Walk-through of a minibinder against a SWIM-type domain-containing protein

The target is a SWIM-type domain-containing protein, with this sequence: MDPSFMKKIEKAKDYAVQPDRIKIKTYQAEFRGDNGNHTITYEGEQWHCDCDYYVGRENCTHVMAMQIMLEGMVSTEFLVSQQV
The binder is a 93-residue minibinder, and its starting sequence was: DPDYLELEIEIPIYTPDGSDSLTQPFTLEAPKDDDDIIAITMIALGIRVVTAVDPSMEDDFFDAAENADVGKNSASVDFIAKNGYSVDIRASS

Backbone model:
Amino acid sequence: MDPSFMKKIEKAKDYAVQPDRIKIKTYQAEFRGDNGNHTITYEGEQWHCDCDYYVGRENCTHVMAMQIMLEGMVSTEFLVSQQV
Amino acid sequence: DPDYLELEIEIPIYTPDGSDSLTQPFTLEAPKDDDDIIAITMIALGIRVVTAVDPSMEDDFFDAAENADVGKNSASVDFIAKNGYSVDIRASS
Repeated sequence: MDPSFMKKIEKAKDYAVQPDRIKIKTYQAEFRGDNGNHTITYEGEQWHCDCDYYVGRENCTHVMAMQIMLEGMVSTEFLVSQQV
Repeated sequence: DPDYLELEIEIPIYTPDGSDSLTQPFTLEAPKDDDDIIAITMIALGIRVVTAVDPSMEDDFFDAAENADVGKNSASVDFIAKNGYSVDIRASS
């Protein structure tokens, strides 16, 4: 165990609770659904999901789950509060 | 942006019963305010993702992070949590 690296872990804990300190540019995940996997992407401050529910609403449970997971590190106002 | 370092971080998490992968390739920018910013950013993002998946993995994650593999332009952490999930985090610049 490196004592100087323990200070870096404590700094990372501080960064993790500071919104806007880390700026995510792109992200991709796959979620398992009953009808196969769904791909969620974040790019250009825009979210997308290829599930049928997302089409026409620009939101879905998969995107909302990722927005909650990444709260403070990504734009959430556009999708969560957006009027259709 | 000359004040920010561009990073790529992958956080595959596998379920305990099989090789289910949640591929999570992040690209992100972090401020160049520490020589170990790659490792710091990896750990900061990693704990947010890991605890969102299952909060019980928090202590397992930090225990593994104490032994992170830190290179000049890279960092990584891998572990098997007590809940049986397998986590393998890799960051690079």
The structures here are computed models, and every effect on binding reported below comes from a computed interface score, not from an experiment.

The first design was compared with the starting binder, which served as the reference, meaning the best design so far. It carried three mutations: glutamate 29 to leucine, isoleucine 43 to glutamine and phenylalanine 62 to alanine. Together they were predicted to be unfavorable for binding. In the reference, Glu29, on the binder's second strand, formed a salt bridge with the target's Lys25 and paired with Lys23 through its backbone. Ile43, on the first helix, packed against Ala12, and Phe62, on the second helix, covered Ile9 and Lys13. The model of the new design had no reliable placement on the target. A likely reason is the combined loss of a charge partner and greasy surface, though the three effects cannot be separated. The reference stayed as it was.

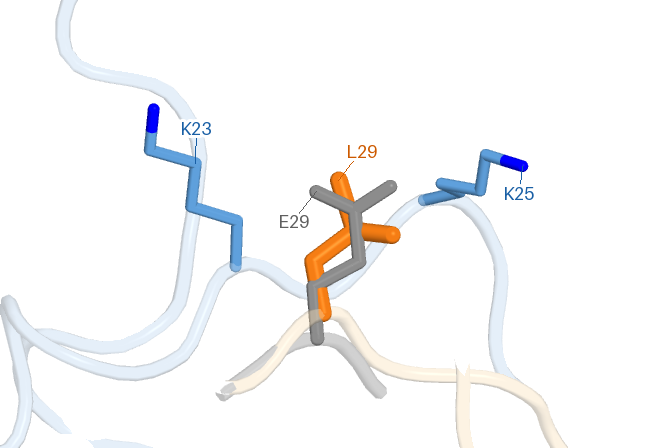
Glutamate 29 to leucine on the binder, with target residues Lys23 and Lys25. Dashes in these pictures mark polar contacts in a single prediction; only those that persist from model to model count as bonds in the text.

The next design changed leucine 28 to glutamate. Its association with the target was predicted to be disfavored relative to the reference. Leu28 sits on the second strand, where it packed against the target's Ile22 and Ile24. With glutamate there, the modelled complex was no longer trustworthy. Presumably a charged side chain is poorly suited to two greasy isoleucines. The mutation was dropped.

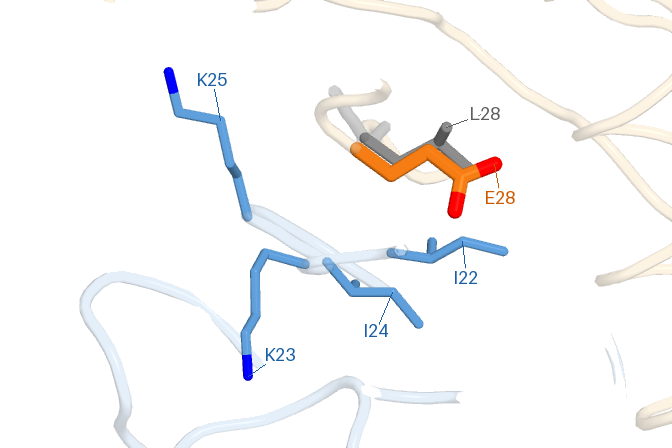
Leucine 28 to glutamate on the binder, with target residues Ile22, Lys23, Ile24 and Lys25.

Another design combined isoleucine 47 to asparagine, arginine 48 to glutamate and glutamate 66 to glutamine. Here's the takeaway for this trio: binding was predicted to deteriorate. Arg48, on the first helix, had used its side chain to hydrogen-bond to the backbone of the target's Ala16 and Glu71. Its neighbor Ile47 only grazed Ala16, while Glu66, on the second helix, lay against Met6. None of these contacts could be read with confidence in the new model. Reversing the charge at position 48, near Glu71, may have hurt, but the design does not isolate it. The reference was kept.

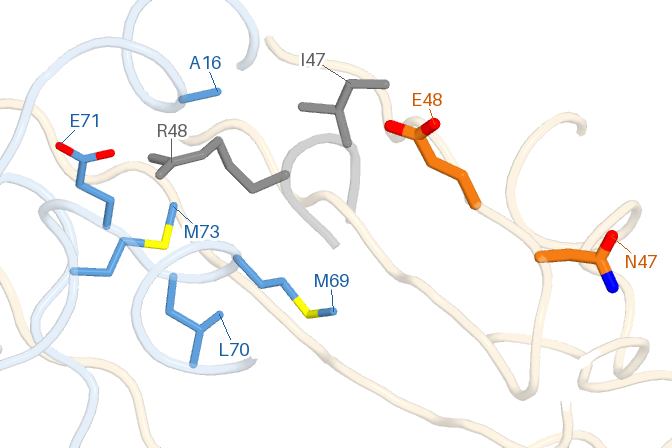
Arginine 48 to glutamate and isoleucine 47 to asparagine on the binder, laid onto the earlier design's pose, with target residues Ala16, Met69, Leu70, Glu71 and Met73.

Next came threonine 27 to aspartate, glutamate 29 to glutamine and isoleucine 43 to aspartate. This combination probably impaired binding, according to the prediction. Thr27, on the second strand, had paired with Lys25 and Thr26 through its backbone and had also hydrogen-bonded to Thr26 through its side chain. Glu29 had its salt bridge to Lys25, and Ile43 its packing on Ala12. The model gave no dependable view of what replaced them. One plausible factor is that glutamine, being neutral, cannot keep the salt bridge, but the blame cannot be divided among the three. The reference did not change.

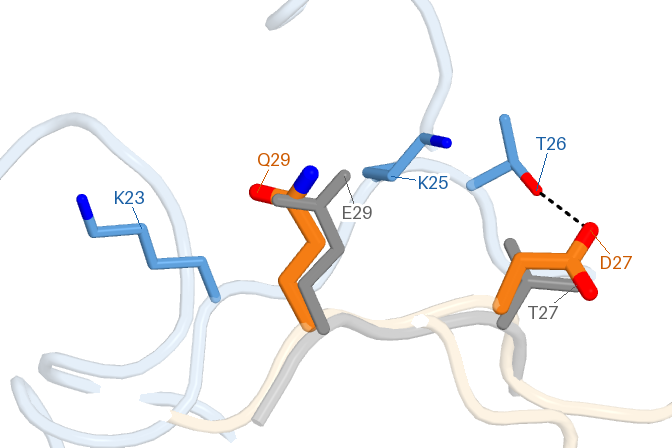
Threonine 27 to aspartate and glutamate 29 to glutamine on the binder, with target residues Lys23, Lys25 and Thr26.

The following design carried glutamate 29 to alanine, alanine 44 to leucine and alanine 52 to isoleucine. After these mutations, predicted binding to the target was reduced, tentatively. Ala44, on the first helix, had nestled among the target's Ala12, Tyr15 and Ala16, and Ala52, farther along that helix, had touched Met69. Glu29 again lost its charged group. The new interface was too uncertain to interpret. The larger leucine may have been crowded at position 44, although the lost salt bridge could equally have contributed. None of the three was carried forward.

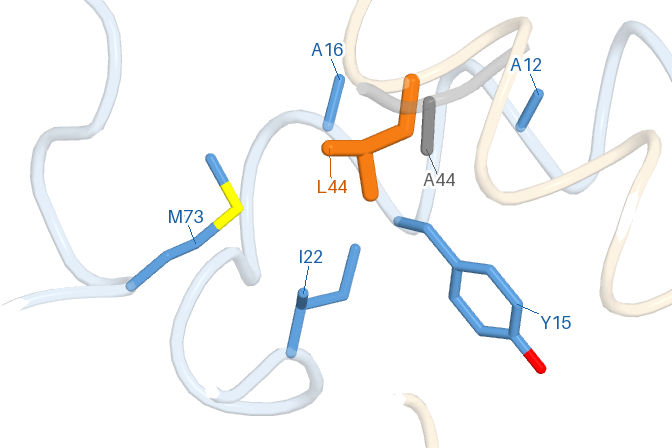
Alanine 44 to leucine on the binder, with target residues Ala12, Tyr15, Ala16, Ile22 and Met73.

Aspartate 34 to tryptophan was then tested alone. Applied to this binder, it was predicted to yield a looser binder of the target. Asp34 lies in the loop before the first helix, where it formed salt bridges with the target's Lys8 and Lys11. The tryptophan model offered no convincing pose. Tryptophan is large and uncharged, so it probably could not replace the attraction to two lysines. Aspartate was retained.

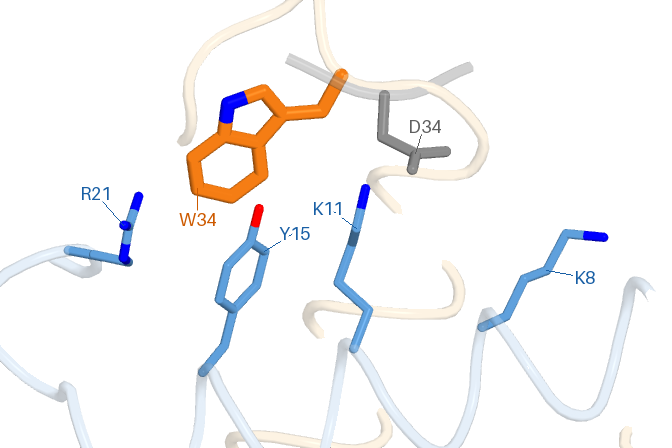
Aspartate 34 to tryptophan on the binder, with target residues Lys8, Lys11, Tyr15 and Arg21.

A design with alanine 52 to valine followed. The mutation was predicted to be neutral for binding. On the first helix, valine rested against the target's Met69 just as alanine had, and Glu66 elsewhere on the binder picked up a contact with Met1. The similar outcome fits one small nonpolar side chain replacing another. The reference still had alanine here.

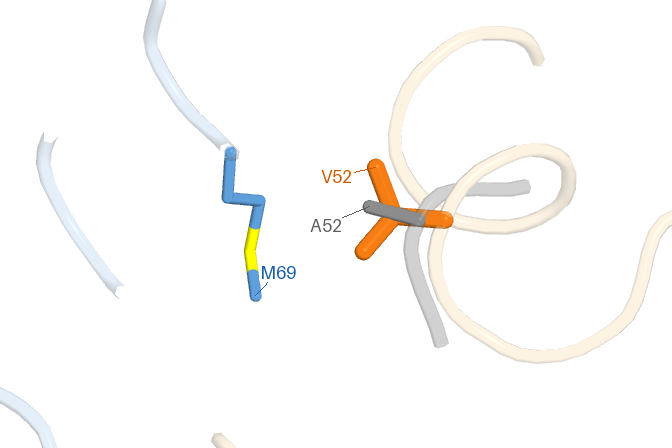
Alanine 52 to valine on the binder, with target residue Met69.

The next design joined leucine 22 to proline, glutamine 24 to leucine and valine 53 to isoleucine. Its association with the target was predicted to be on par with the reference. On the second strand, Leu22 had only brushed Glu30, whereas Pro22 packed against Phe31. Position 24 made only light contacts with either residue, and position 53, on the first helix, had no steady target contact before or after. These modest changes probably offered little to gain or lose. The set was not adopted.

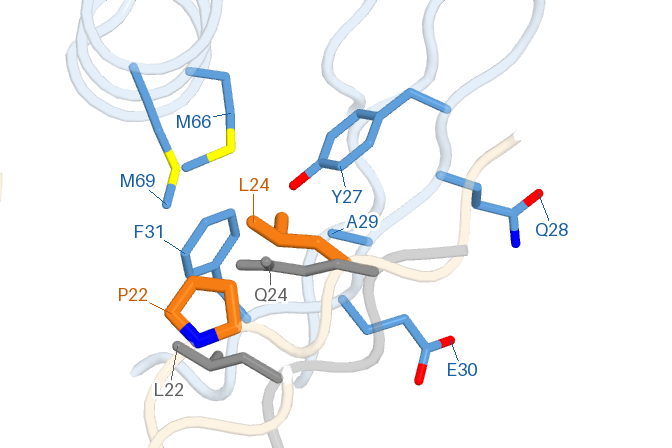
Glutamine 24 to leucine and leucine 22 to proline on the binder, with target residues Tyr27, Gln28, Ala29, Glu30, Phe31, Met66 and Met69.

Glutamate 66 to glycine was tried next. Here's the takeaway: predicted binding deteriorated. On the second helix, Glu66 had lain against the target's Met6. Glycine has no side chain to fill that place, which may explain the result, and the model no longer placed the binder securely. Glutamate stayed.

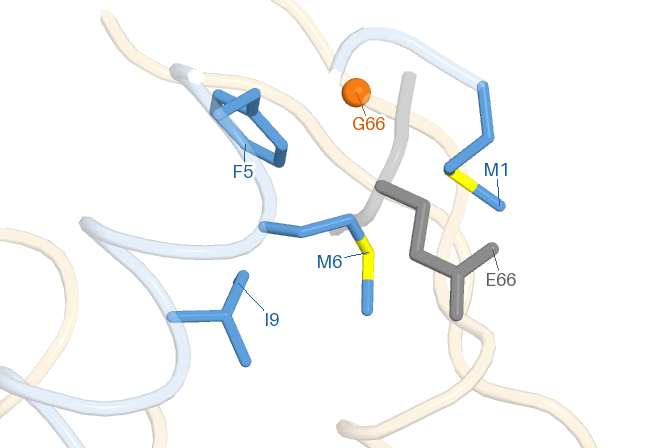
Glutamate 66 to glycine on the binder, with target residues Met1, Phe5, Met6 and Ile9.

In another design, proline 25 became leucine. The mutation probably improved binding, and the predicted gain was large. Pro25, on the second strand, had merely skimmed the target's Tyr27 and Gln28. Leu25 instead formed a backbone-to-backbone hydrogen bond with Gln28, and Ser21 gained one with Arg32. Proline lacks the backbone N–H of other residues, so removing it likely helped the strands pair. One blemish appeared: the binder's Asp20 sat near the like-charged Asp34 of the target. This design became the new reference.

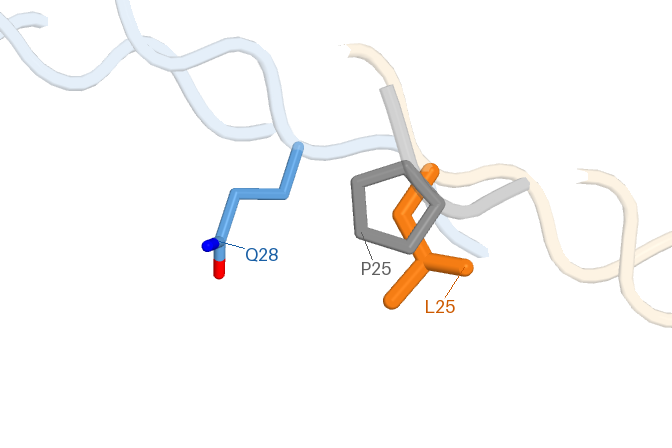
Proline 25 to leucine on the binder, with target residue Gln28.

On that background, glutamine 24 was changed to isoleucine. Predicted binding to the target was reduced, tentatively. In the new reference, Gln24 hydrogen-bonded to the target's Tyr27 and packed on Tyr27 and Ala29. Isoleucine kept the packing but lost the hydrogen bond, a probable reason for the decline. Glutamine was kept.

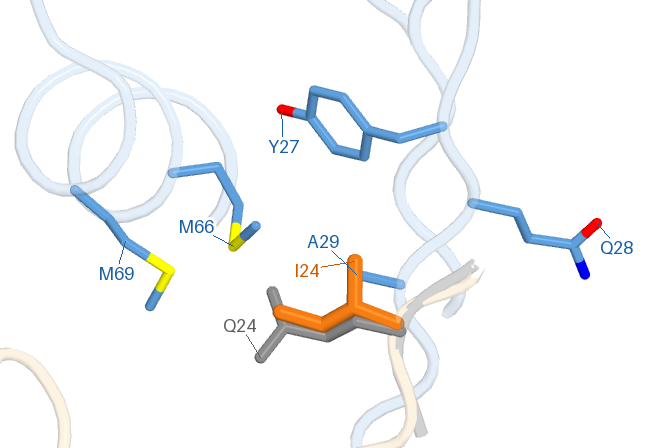
Glutamine 24 to isoleucine on the binder, with target residues Tyr27, Gln28, Ala29, Met66 and Met69.

Alanine 68 to valine came next. Applied to this binder, it was predicted to yield a binder equivalent to the reference. Position 68 lies in a loop near the target's Phe5, and both side chains packed there. Contacts from Ile37 to Tyr15 and from Glu66 to Ile9 disappeared, perhaps offsetting any benefit of the larger side chain. The reference kept alanine.

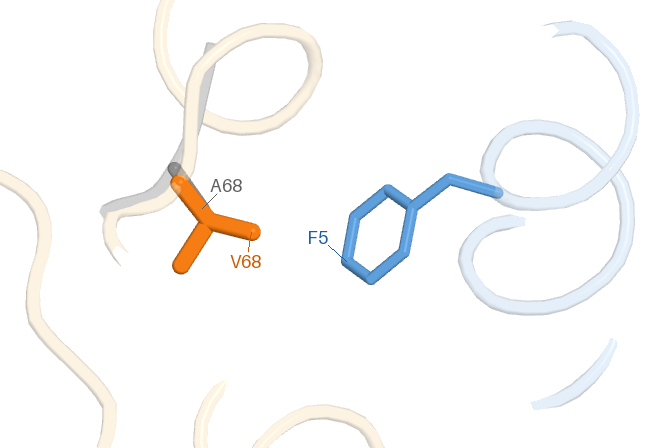
Alanine 68 to valine on the binder, with target residue Phe5.

The next design combined threonine 27 to arginine, isoleucine 37 to methionine and alanine 52 to glutamate. The combination was predicted to be favorable for binding. Arg27 kept the backbone pairing with Lys25 and Thr26 but gave up threonine's side-chain hydrogen bonds. On the first helix, Met37 still packed on Tyr15 and Glu52 on Met69, while Ile47 gained contacts with Lys13 and Ala16. Thr41 lost its contact with Ile22, and Glu66 its contact with Ile9. The contacts do not clearly explain the gain, nor show which mutation produced it. All three were carried forward in the new reference.

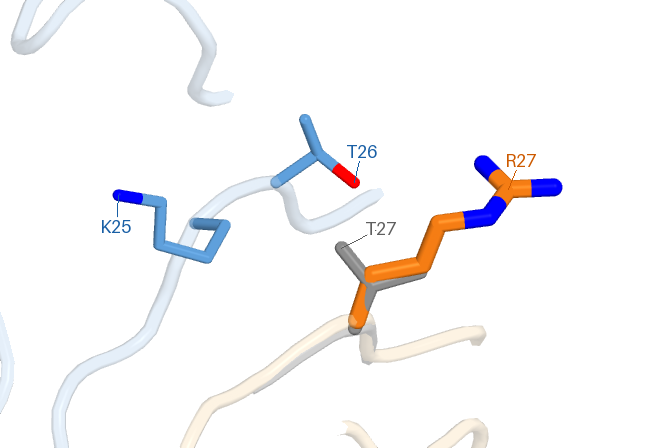
Threonine 27 to arginine on the binder, with target residues Lys25 and Thr26.

Leucine 22 to lysine was then introduced. The association with the target was predicted to be favored over the reference. Leu22, on the second strand, had packed on the target's Phe31; Lys22 covered both Phe31 and Met66. Thr41 and Glu52 also gained contacts, while Arg48 lost one with Pro19. Lysine's long, partly nonpolar chain plausibly accounts for the wider coverage. This design became the reference.

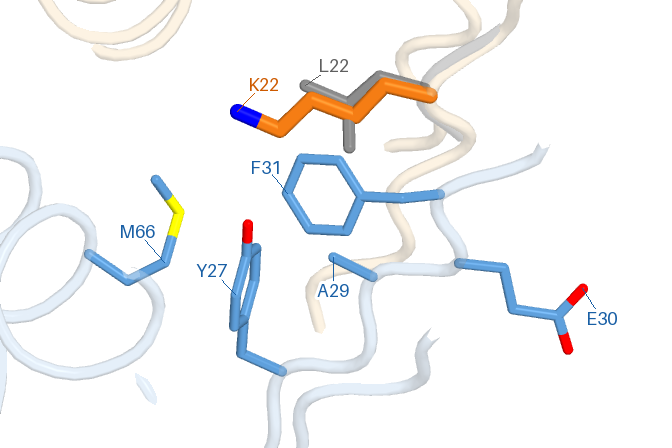
Leucine 22 to lysine on the binder, with target residues Tyr27, Ala29, Glu30, Phe31 and Met66.

Alanine 65 to leucine followed. Here's the takeaway: predicted binding held steady. On the second helix, Ala65 had only lightly touched Phe5 and Ile9, whereas Leu65 packed on Ile9. However, Ala39 and Ile43 lost contacts with Phe5, and Thr41 lost its contact with Ile22. These losses may have cancelled the local gain. Alanine remained.

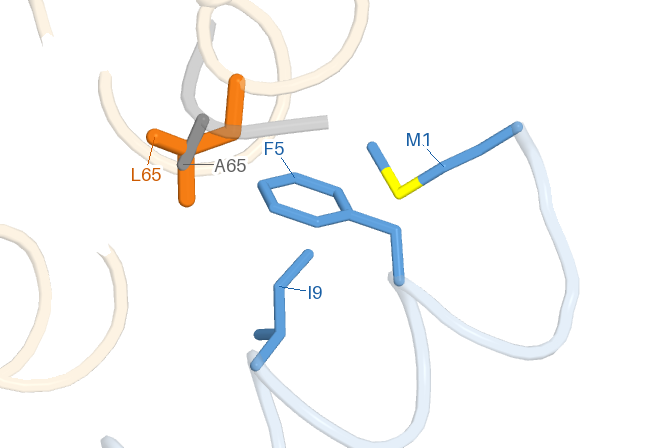
Alanine 65 to leucine on the binder, with target residues Met1, Phe5 and Ile9.

Another design brought together phenylalanine 26 to isoleucine, arginine 27 to phenylalanine and aspartate 34 to asparagine. The set probably impaired binding, and the predicted loss was large. On the second strand, Ile26 still packed on the target's Ile24 and Tyr27 but no longer reached Leu70. Phe27 kept the backbone pairing. In the loop, Asn34 lost the salt bridges to Lys8 and Lys11 and barely met Lys11. The loss of charge is a reasonable suspect, but the mutations were not separated. All three were rejected.

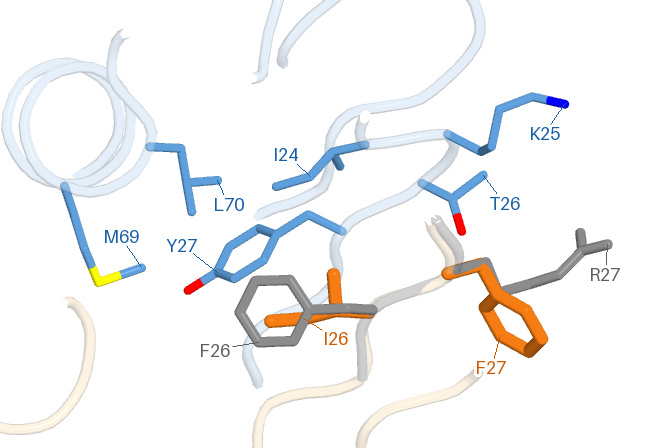
Phenylalanine 26 to isoleucine and arginine 27 to phenylalanine on the binder, with target residues Ile24, Lys25, Thr26, Tyr27, Met69 and Leu70.

Phenylalanine 26 to serine was tested alone. Predicted binding to the target was reduced, tentatively. Phe26 had packed on Ile24, Tyr27 and Leu70; Ser26 touched only Tyr27. A small, polar side chain likely cannot cover this greasy patch. Phenylalanine was retained.

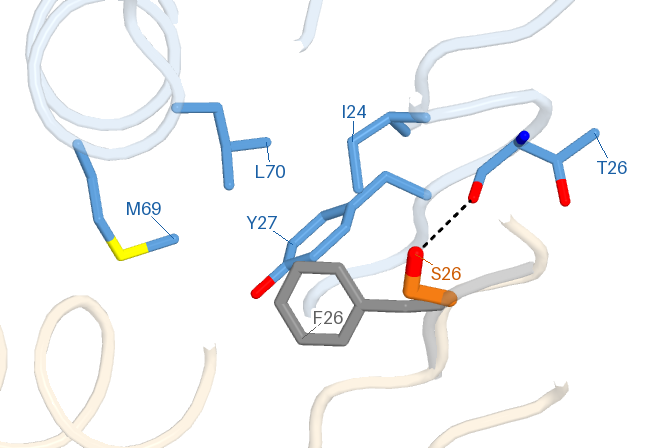
Phenylalanine 26 to serine on the binder, with target residues Ile24, Thr26, Tyr27, Met69 and Leu70.

The best design overall was therefore the one that introduced lysine 22. It differs from the starting binder by leucine 22 to lysine, proline 25 to leucine, threonine 27 to arginine, isoleucine 37 to methionine and alanine 52 to glutamate, and its predicted improvement over the start is large. Its sequence is: DPDYLELEIEIPIYTPDGSDSKTQLFRLEAPKDDDDMIAITMIALGIRVVTEVDPSMEDDFFDAAENADVGKNSASVDFIAKNGYSVDIRASS

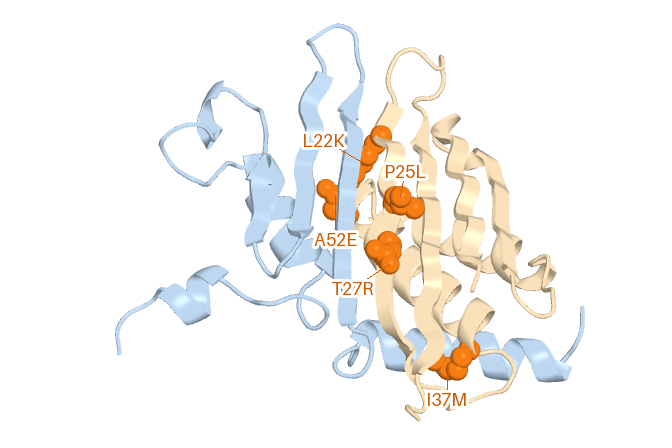
The whole final complex, with the target in pale blue, the binder in pale orange and the side chains that differ from the start as orange spheres.

For this target, the predictions favor a binder whose second strand pairs closely with the target's edge, from about Lys23 to Arg32. Position 25 should avoid proline; leucine there gave the clearest single gain. Positions 26 and 28 favor nonpolar side chains, with phenylalanine and leucine the best seen, and serine at 26 or glutamate at 28 is best avoided. Position 24 favors glutamine once the strand is well paired, and position 22 favors lysine, which can lie across Phe31 and Met66.

The target's lysines call for acidic partners. Aspartate at 34, facing Lys8 and Lys11, is the better supported case, since tryptophan alone was unfavorable. Glutamate at 29, near Lys25, also looks worth keeping, but its replacements were tested only in combinations. Glutamate at 66 is favored over glycine beside Met6.

Along the first helix, small or nonpolar residues at 43 and 44 and arginine at 48 look sensible from their contacts, as does phenylalanine at 62 on the second helix, yet no mutation isolated any of them. Positions 65 and 68 tolerated a larger nonpolar side chain without benefit, and position 52 tolerated valine. Arginine 27, methionine 37 and glutamate 52 are favored as a set, and their separate contributions remain unknown.